The target is a GntR family transcriptional regulator from Pseudomonadota, possibly a single domain of it: MPENWNDEQPIYRQLRDRVSGLIMDGTFSEGEAVPSVRTVAAEQQINHLTVAKAYQELVDIGVLEMKRGRGMFVLSGARQTLFDLERQKFEVNEVPAIVARLEMLGISIDQFISLLKAAK

The starting binder is a nanobody (VHH) of 125 residues: EVQLVESGGGLVQPGGSLRLSCAASGFTFSKYLMSWVRQAPGKGLEWIGRITEDGTTYYNPSLKSLVTISRDNSKNTLYLQMNSLRAEDTATYYCAKKRRGAPSLFNPILNLDYWGQGTTVTVSS

Predicted complex (target, then binder):
């Protein structure tokens, strides 16, 4: 059954992020093959170039590797690479936004730490 | 031969708790991602969640507050802890082994190759 794609984001980005999540959660182990571009395109009834673009972005960042005649494989170290990228995005983008929000609301860092501990 | 045998089902009152077990044999249990799936009477299969070989769990969002999956690799056993059970949780519960290879990015049920016979849980007052 085709996925209900979010209209607010390109399909290739959603697919890239789904593959990344499946690697991070261990569904696809390092050294394991992922479904071929052809298989995904047929199953989801989407353009194979869209699938290829998603996979190529993961190849470019060192998460996937094409093995000629064997298909697309999860590289050794891929899970750590994805984790490090997600941490970097959090630190560069989300943390500054949180700081700006705290300043707007007049919440000190010590008060925020207390709120985090209470929510835990 | 791969075998998965669920146990621990039965009758439980609404709000109650139950722990299901799945005894595995015929494969190297510690090397495989395992899943729980359920089927309510007259309904389709519903994926509950999965657990990696090292114990990391992922759940169907609609069931996350109800269930906890664990495993004991030394006993070749998979567990499903269910809490705060409701009548709608009445179902046959199956454990299943993740296949090797990459059949589906989108349907976790399609990534399962061997299934147990199931154990029935009835939630009734």

The site on the target combines helices and loops. It has a hydrophobic patch formed by V19, L22, F28, P35 and V40, with W5, L15 and R18 nearby, and it includes the acidic residues D25, E32 and E43. The binder meets it with two loops, CDR2 and CDR3. Residues are numbered sequentially along each chain, without an antibody numbering scheme.

All structures and outcomes here reflect how a computer model sees the interface, and none is a laboratory measurement. Each trial makes one swap in the current lead, the best design so far, and is compared with it.

What happens with S104Y, in the binder's CDR3? The serine forms a hydrogen bond with target E43. The calculation disfavors the swap, and the starting design remains the current lead. The variant has no reliable placement on the target, so its contacts are unknown. One possibility is that a tyrosine ring needs more room than this position offers.

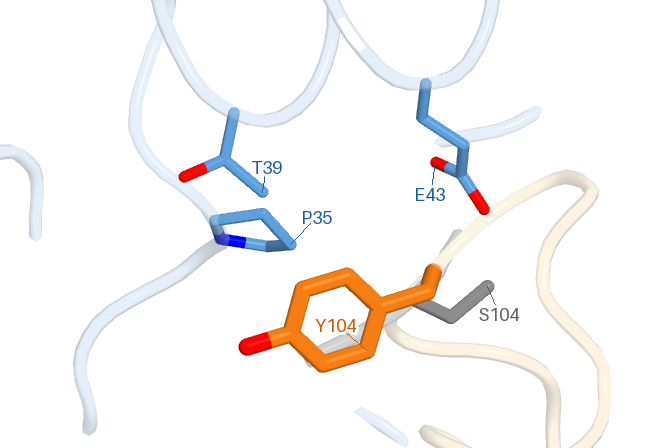
The S104Y swap is shown with target P35, T39 and E43, with the old side chain gray, the new one orange and target residues blue, as in every close-up. The close-ups each come from a single predicted structure, whose polar contacts are dashed; only those that persist from model to model count as bonds in the text.

How does the CDR3 swap F106N fare? The phenylalanine rests against target E3, W5, L15, R18 and Q44. Asparagine is disfavored, so F106 stays. The model cannot place this variant with confidence, but a short, polar amide is probably a poor substitute for a broad, nonpolar ring.

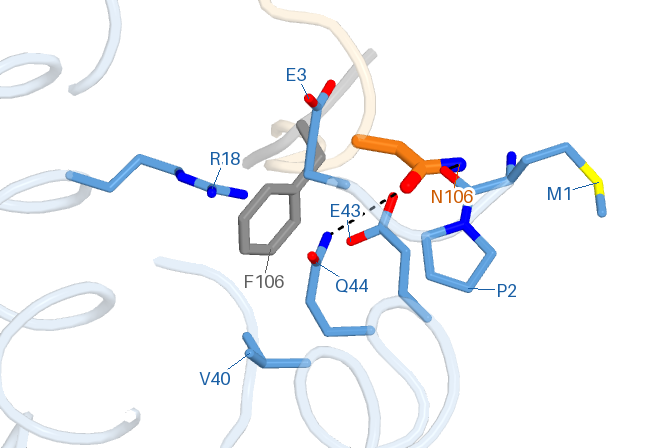
Binder F106N is drawn with target residues including E3, R18, V40 and Q44.

What does a longer amide do in the same place, as F106Q? This again replaces the ring that lies against target W5, L15 and their neighbors. It too is disfavored by the calculation. No dependable pose emerges, and the result suggests that extra reach does not make up for the lost hydrophobic surface.

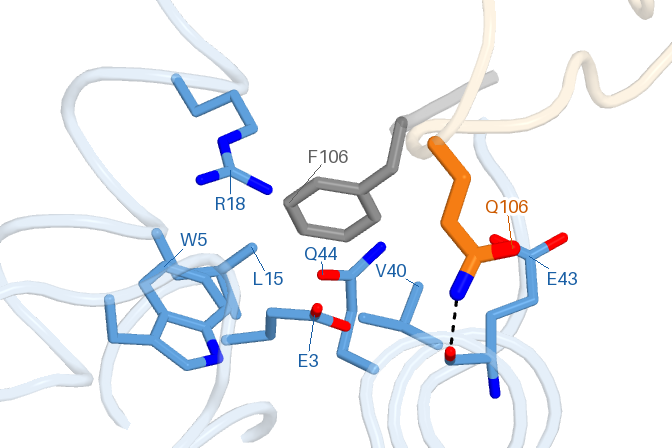
The F106Q swap appears among target residues including W5, L15, R18 and Q44.

What comes of exchanging one positive side chain for another with K98R? This CDR3 lysine lies against target T27, hydrogen-bonds to its backbone and forms a salt bridge with target E32. The calculation disfavors arginine, and K98 is kept. The variant's pose is uncertain. Since the charge is unchanged, the length and shape of lysine may be what suit this spot, where arginine brings a wider, flatter tip.

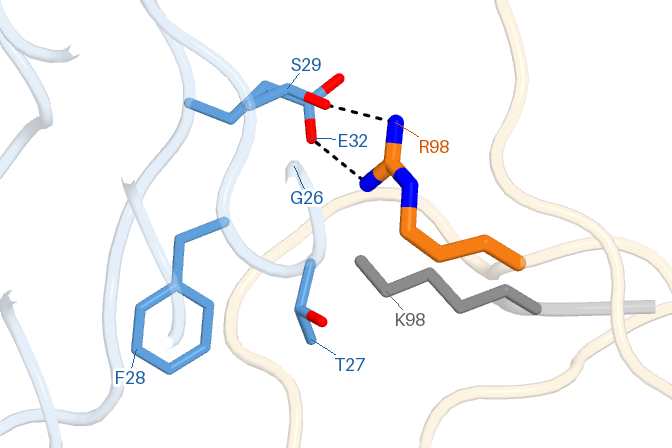
Binder K98R is shown beside target G26, T27, F28, S29 and E32.

How does the interface respond to L105Q? The side chain of this CDR3 leucine nestles among target V19, L22, F28, P35 and V40, while its backbone hydrogen-bonds to target R18. The swap is disfavored and is dropped. There is no trustworthy pose to inspect, but burying an amide among nonpolar groups would likely cost it hydrogen bonds to water with little in return.

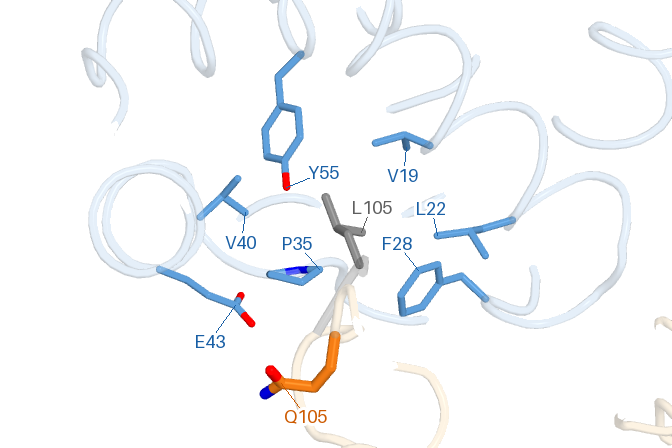
The L105Q variant is laid onto the earlier design's pose, near target V19, L22, F28, P35 and V40.

What is the effect of F106S? A small hydroxyl-bearing side chain replaces the ring that touches target E3, W5, L15, R18 and Q44. Serine is disfavored by the calculation, leaving the starting design in front. Its contacts cannot be read reliably, though the loss of nonpolar packing would account for this result as it would for both amides.

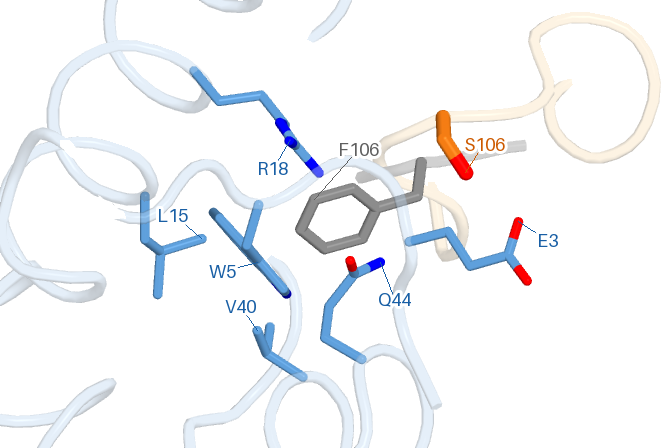
Binder F106S is drawn with target residues including W5, L15, R18 and Q44.

What does T52N do in CDR2? The threonine only grazes target D25 and G26. The calculation favors this swap, and the variant becomes the current lead. Binder N52 forms a hydrogen bond with the backbone of target D25, and binder R50 gains one there too, although binder K98 loses its salt bridge to target E32. The polar group of asparagine extends farther than that of threonine, which may let it reach the target backbone.

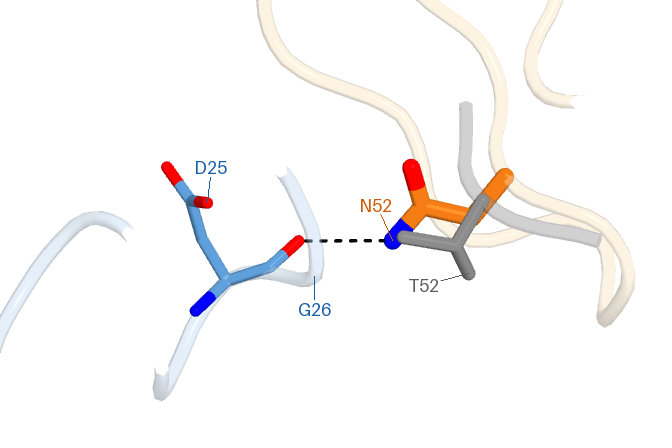
The T52N swap is shown next to target D25 and G26.

How does R50S compare with the current lead? This CDR2 arginine forms a salt bridge with target D25 and hydrogen-bonds to both the D25 backbone and target T27. Serine is strongly disfavored, so R50 stays. The model finds no convincing arrangement for the variant. A short, neutral side chain cannot form the salt bridge and probably cannot reach the other partners.

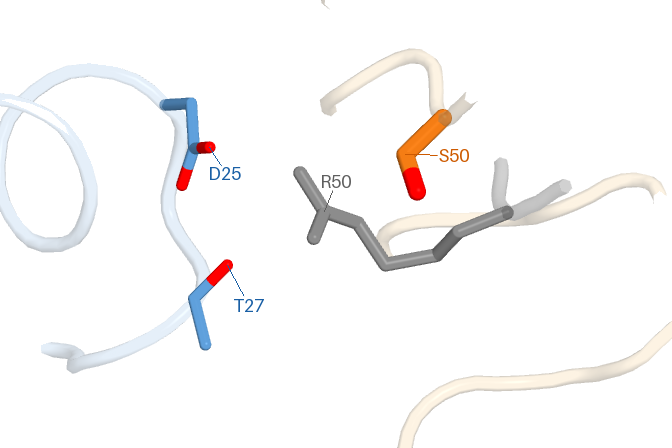
Binder R50S appears with target D25 and T27.

What follows from P103K in CDR3? The proline makes only glancing contact with target P35, T39 and E43. Lysine is favored by the calculation and joins N52 in the current lead. K103 itself just brushes target P35 and T39, and the gains lie elsewhere. Binder K98 recovers its salt bridge to target E32, while binder A102 now meets target P35 and forms a backbone-to-backbone hydrogen bond with target A33. Removing proline's constraint on the backbone may help the loop settle, though the lysine side chain could also matter.

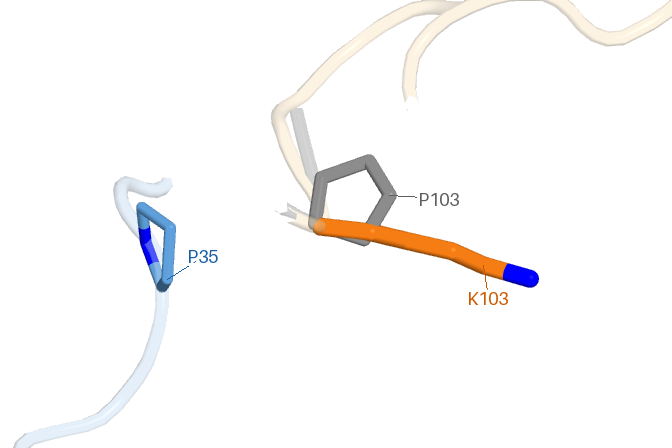
The P103K swap is drawn beside target P35.

What happens next door with A102R? The alanine touches target F28 and P35 and has that backbone hydrogen bond to target A33. The calculation disfavors the swap, and the current lead stands. R102 makes no consistent contact with the target. Binder K103 instead engages target T27, F28 and E32, while binder K98 loses its salt bridge to E32 and binder G101 loses its backbone hydrogen bond to it. The loop seems to rearrange because a long side chain does not fit where alanine sits.

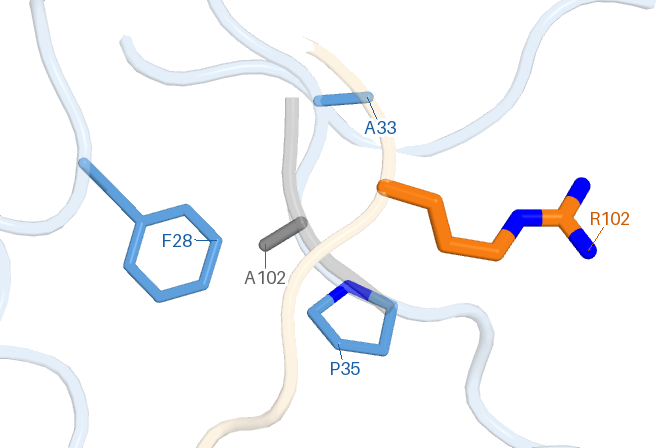
Binder A102R is shown with target F28, A33 and P35.

How is S104W received? It puts the largest side chain in place of the serine that hydrogen-bonds to target E43. Tryptophan is strongly disfavored by the calculation and is not kept. The binder's position becomes uncertain, so crowding near target P35, T39 and E43 is only an inference, although it agrees with the tyrosine result.

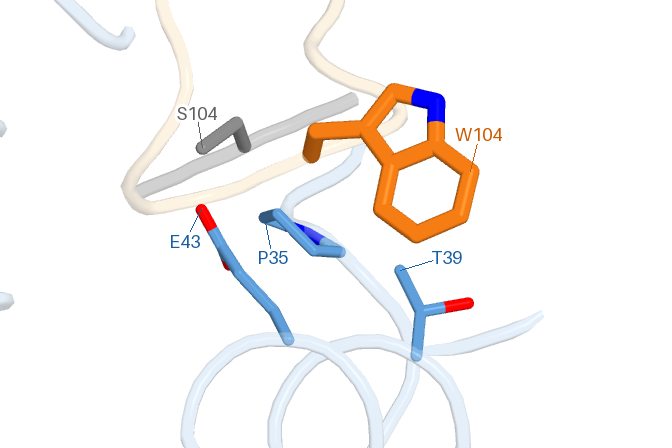
The S104W swap appears alongside target P35, T39 and E43.

What does a negative charge do when introduced by L105E? The leucine occupies the hydrophobic patch of target V19, L22, F28, P35 and V40. The calculation strongly disfavors glutamate, and L105 remains. No reliable pose is available. Taking a charged group out of water is generally costlier than burying a neutral amide, so this trial and L105Q both point to a need for a nonpolar side chain.

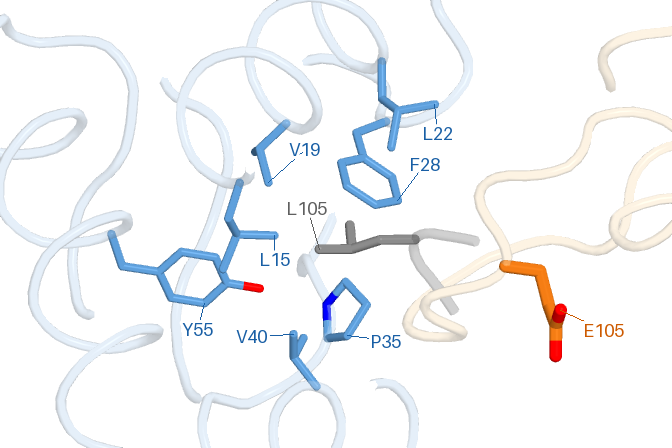
Binder L105E is drawn among target residues including V19, L22, F28, P35 and V40.

Where does R50K rank? In the current lead, the arginine pairs with the charge of target D25, hydrogen-bonds to its backbone, and both touches and hydrogen-bonds to target T27. The calculation rates the two designs about equally, so R50 is retained. K50 keeps the D25 salt bridge and the T27 hydrogen bond. Binder N52 and K98 lose their bonds to the target backbone, but binder L33 now touches target G26 and K98 hydrogen-bonds to target S29. Taken with R50S, this suggests that a long, positive side chain is the main requirement.

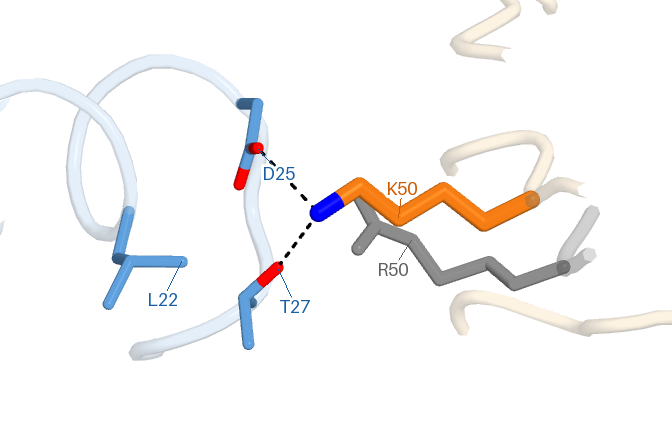
The R50K swap is shown with target L22, D25 and T27.

What is the result of K103L? The lysine only skims target P35 and T39. Leucine is disfavored by the calculation, so K103 stays. L103 skims the same residues, and the contacts do not explain the difference. Lysine's charge or its ease in water may contribute, in which case the benefit of P103K would involve more than removing proline.

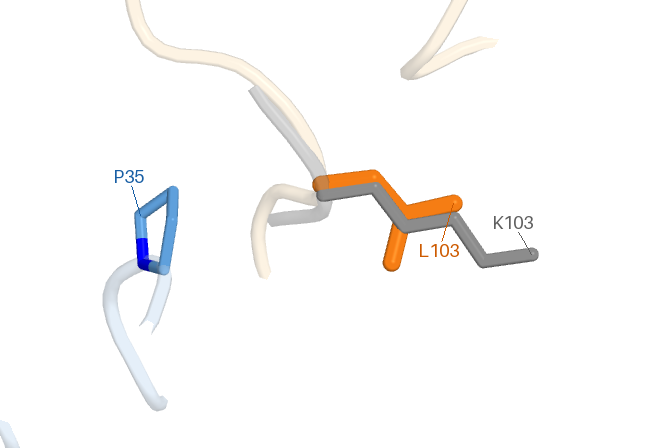
Binder K103L appears beside target P35.

How does removing a methyl group with A102G play out? The alanine sits against target F28 and P35, and its backbone hydrogen-bonds to that of target A33. The calculation favors glycine, which is carried forward with N52 and K103. G102 keeps the backbone bond and gives up the packing, so added contacts do not account for the result. Glycine may let the loop adopt a more comfortable shape in a tight space, which would also fit the outcome of A102R.

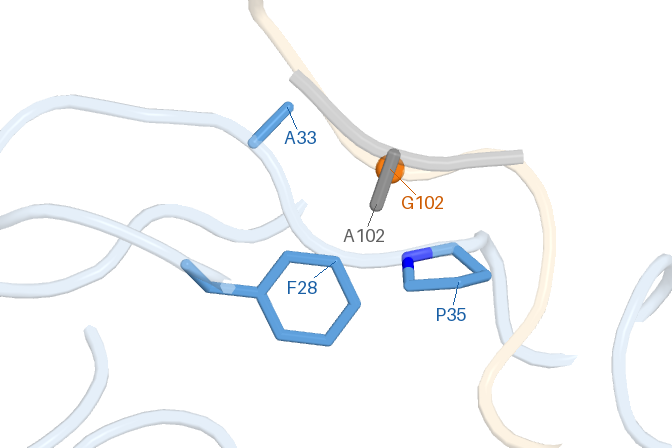
The A102G swap is drawn with target F28, A33 and P35.

What does the calculation make of S104H? The serine still hydrogen-bonds to target E43 in the current lead. Histidine is strongly disfavored, and S104 is kept. H104 preserves a hydrogen bond to E43 and also presses against it, but binder R50 no longer packs against target T27 and binder K98 loses its salt bridge to target E32. As with tyrosine and tryptophan, bulk is the likely problem, here apparently disturbing other parts of the interface while the local bond survives.

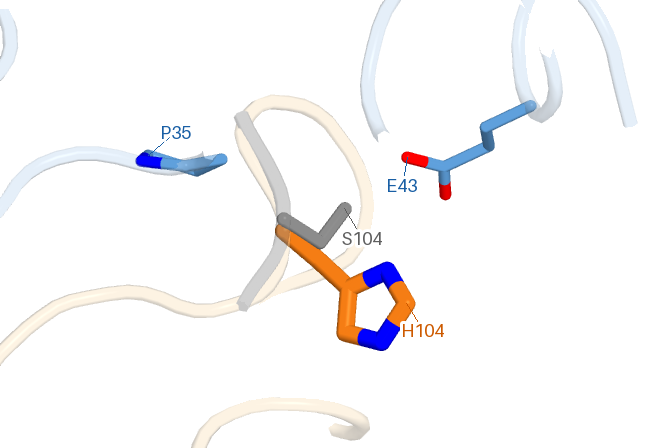
Binder S104H is shown next to target P35 and E43.

What comes of R100K in CDR3? The arginine forms a salt bridge with target E32. The swap is neither clearly favored nor disfavored, and the current lead keeps R100. K100 lies against E32 without the salt bridge. That particular bridge may add little, perhaps because binder K98 also pairs with E32 and the new lysine keeps a positive charge nearby.

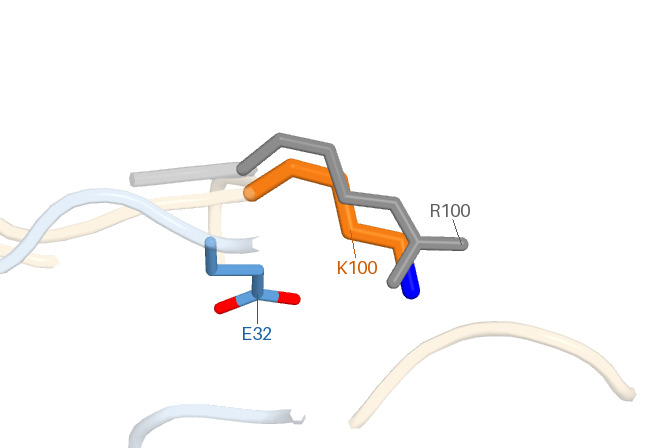
The R100K swap appears with target E32.

How does a different ring perform, in F106H? The phenylalanine now contacts target W5, L15, R18 and Q44. Histidine is disfavored by the calculation, so F106 stays. H106 still touches R18 and Q44 and adds a hydrogen bond to Q44, but it loses W5 and L15. Together with the asparagine, glutamine and serine results, this suggests that hydrophobic packing is worth more here than a polar contact.

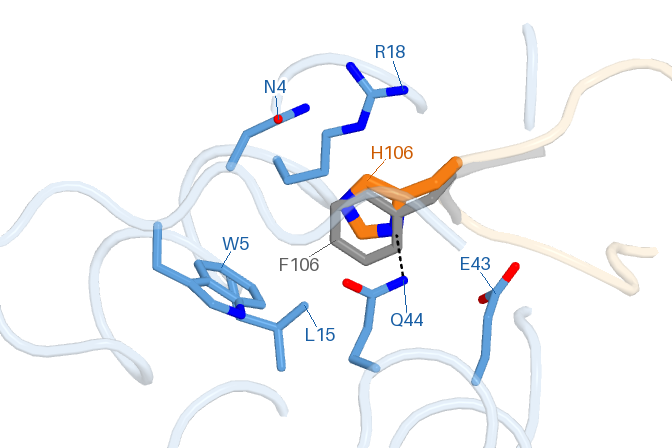
Binder F106H is drawn with target residues including W5, L15, R18 and Q44.

The best design overall carries T52N, A102G and P103K. The calculation strongly favors it over the start and predicts its interface with confidence.

Its sequence is: EVQLVESGGGLVQPGGSLRLSCAASGFTFSKYLMSWVRQAPGKGLEWIGRINEDGTTYYNPSLKSLVTISRDNSKNTLYLQMNSLRAEDTATYYCAKKRRGGKSLFNPILNLDYWGQGTTVTVSS

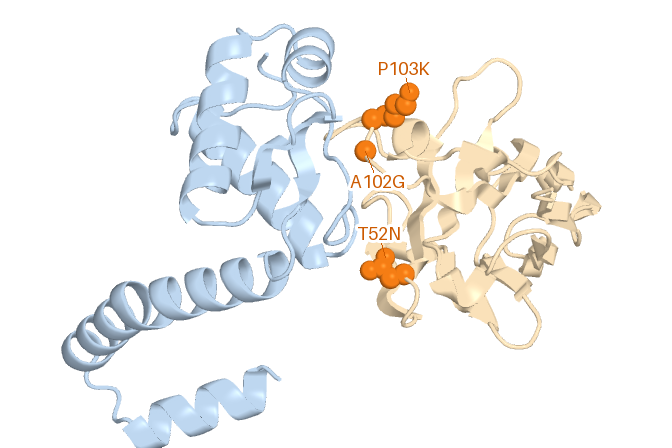
The whole final complex is shown with the target pale blue, the binder pale orange and the side chains that differ from the start as orange spheres.

Against this target, the predictions favor a hydrophobic anchor supported by charged and polar contacts. The anchor is binder L105, on the patch around target L22, F28 and V40, together with binder F106, against target W5 and L15. On CDR2, they favor a long, positive side chain at position 50, either arginine or lysine, to pair with target D25, and asparagine at 52 to reach its backbone. Binder Y58 also contacts D25, though no trial tests it. Facing target E32, lysine is preferred to arginine at binder position 98, while either serves at 100.

Within CDR3, the predictions favor glycine at 102, whose backbone bonds to target A33, lysine over proline or leucine at 103, and a small serine at 104 to hydrogen-bond with target E43. The binder changes to avoid, by the same predictions, are polar or charged replacements at 105, smaller polar ones at 106, bulky rings at 104, a long side chain at 102 and a short, neutral one at 50.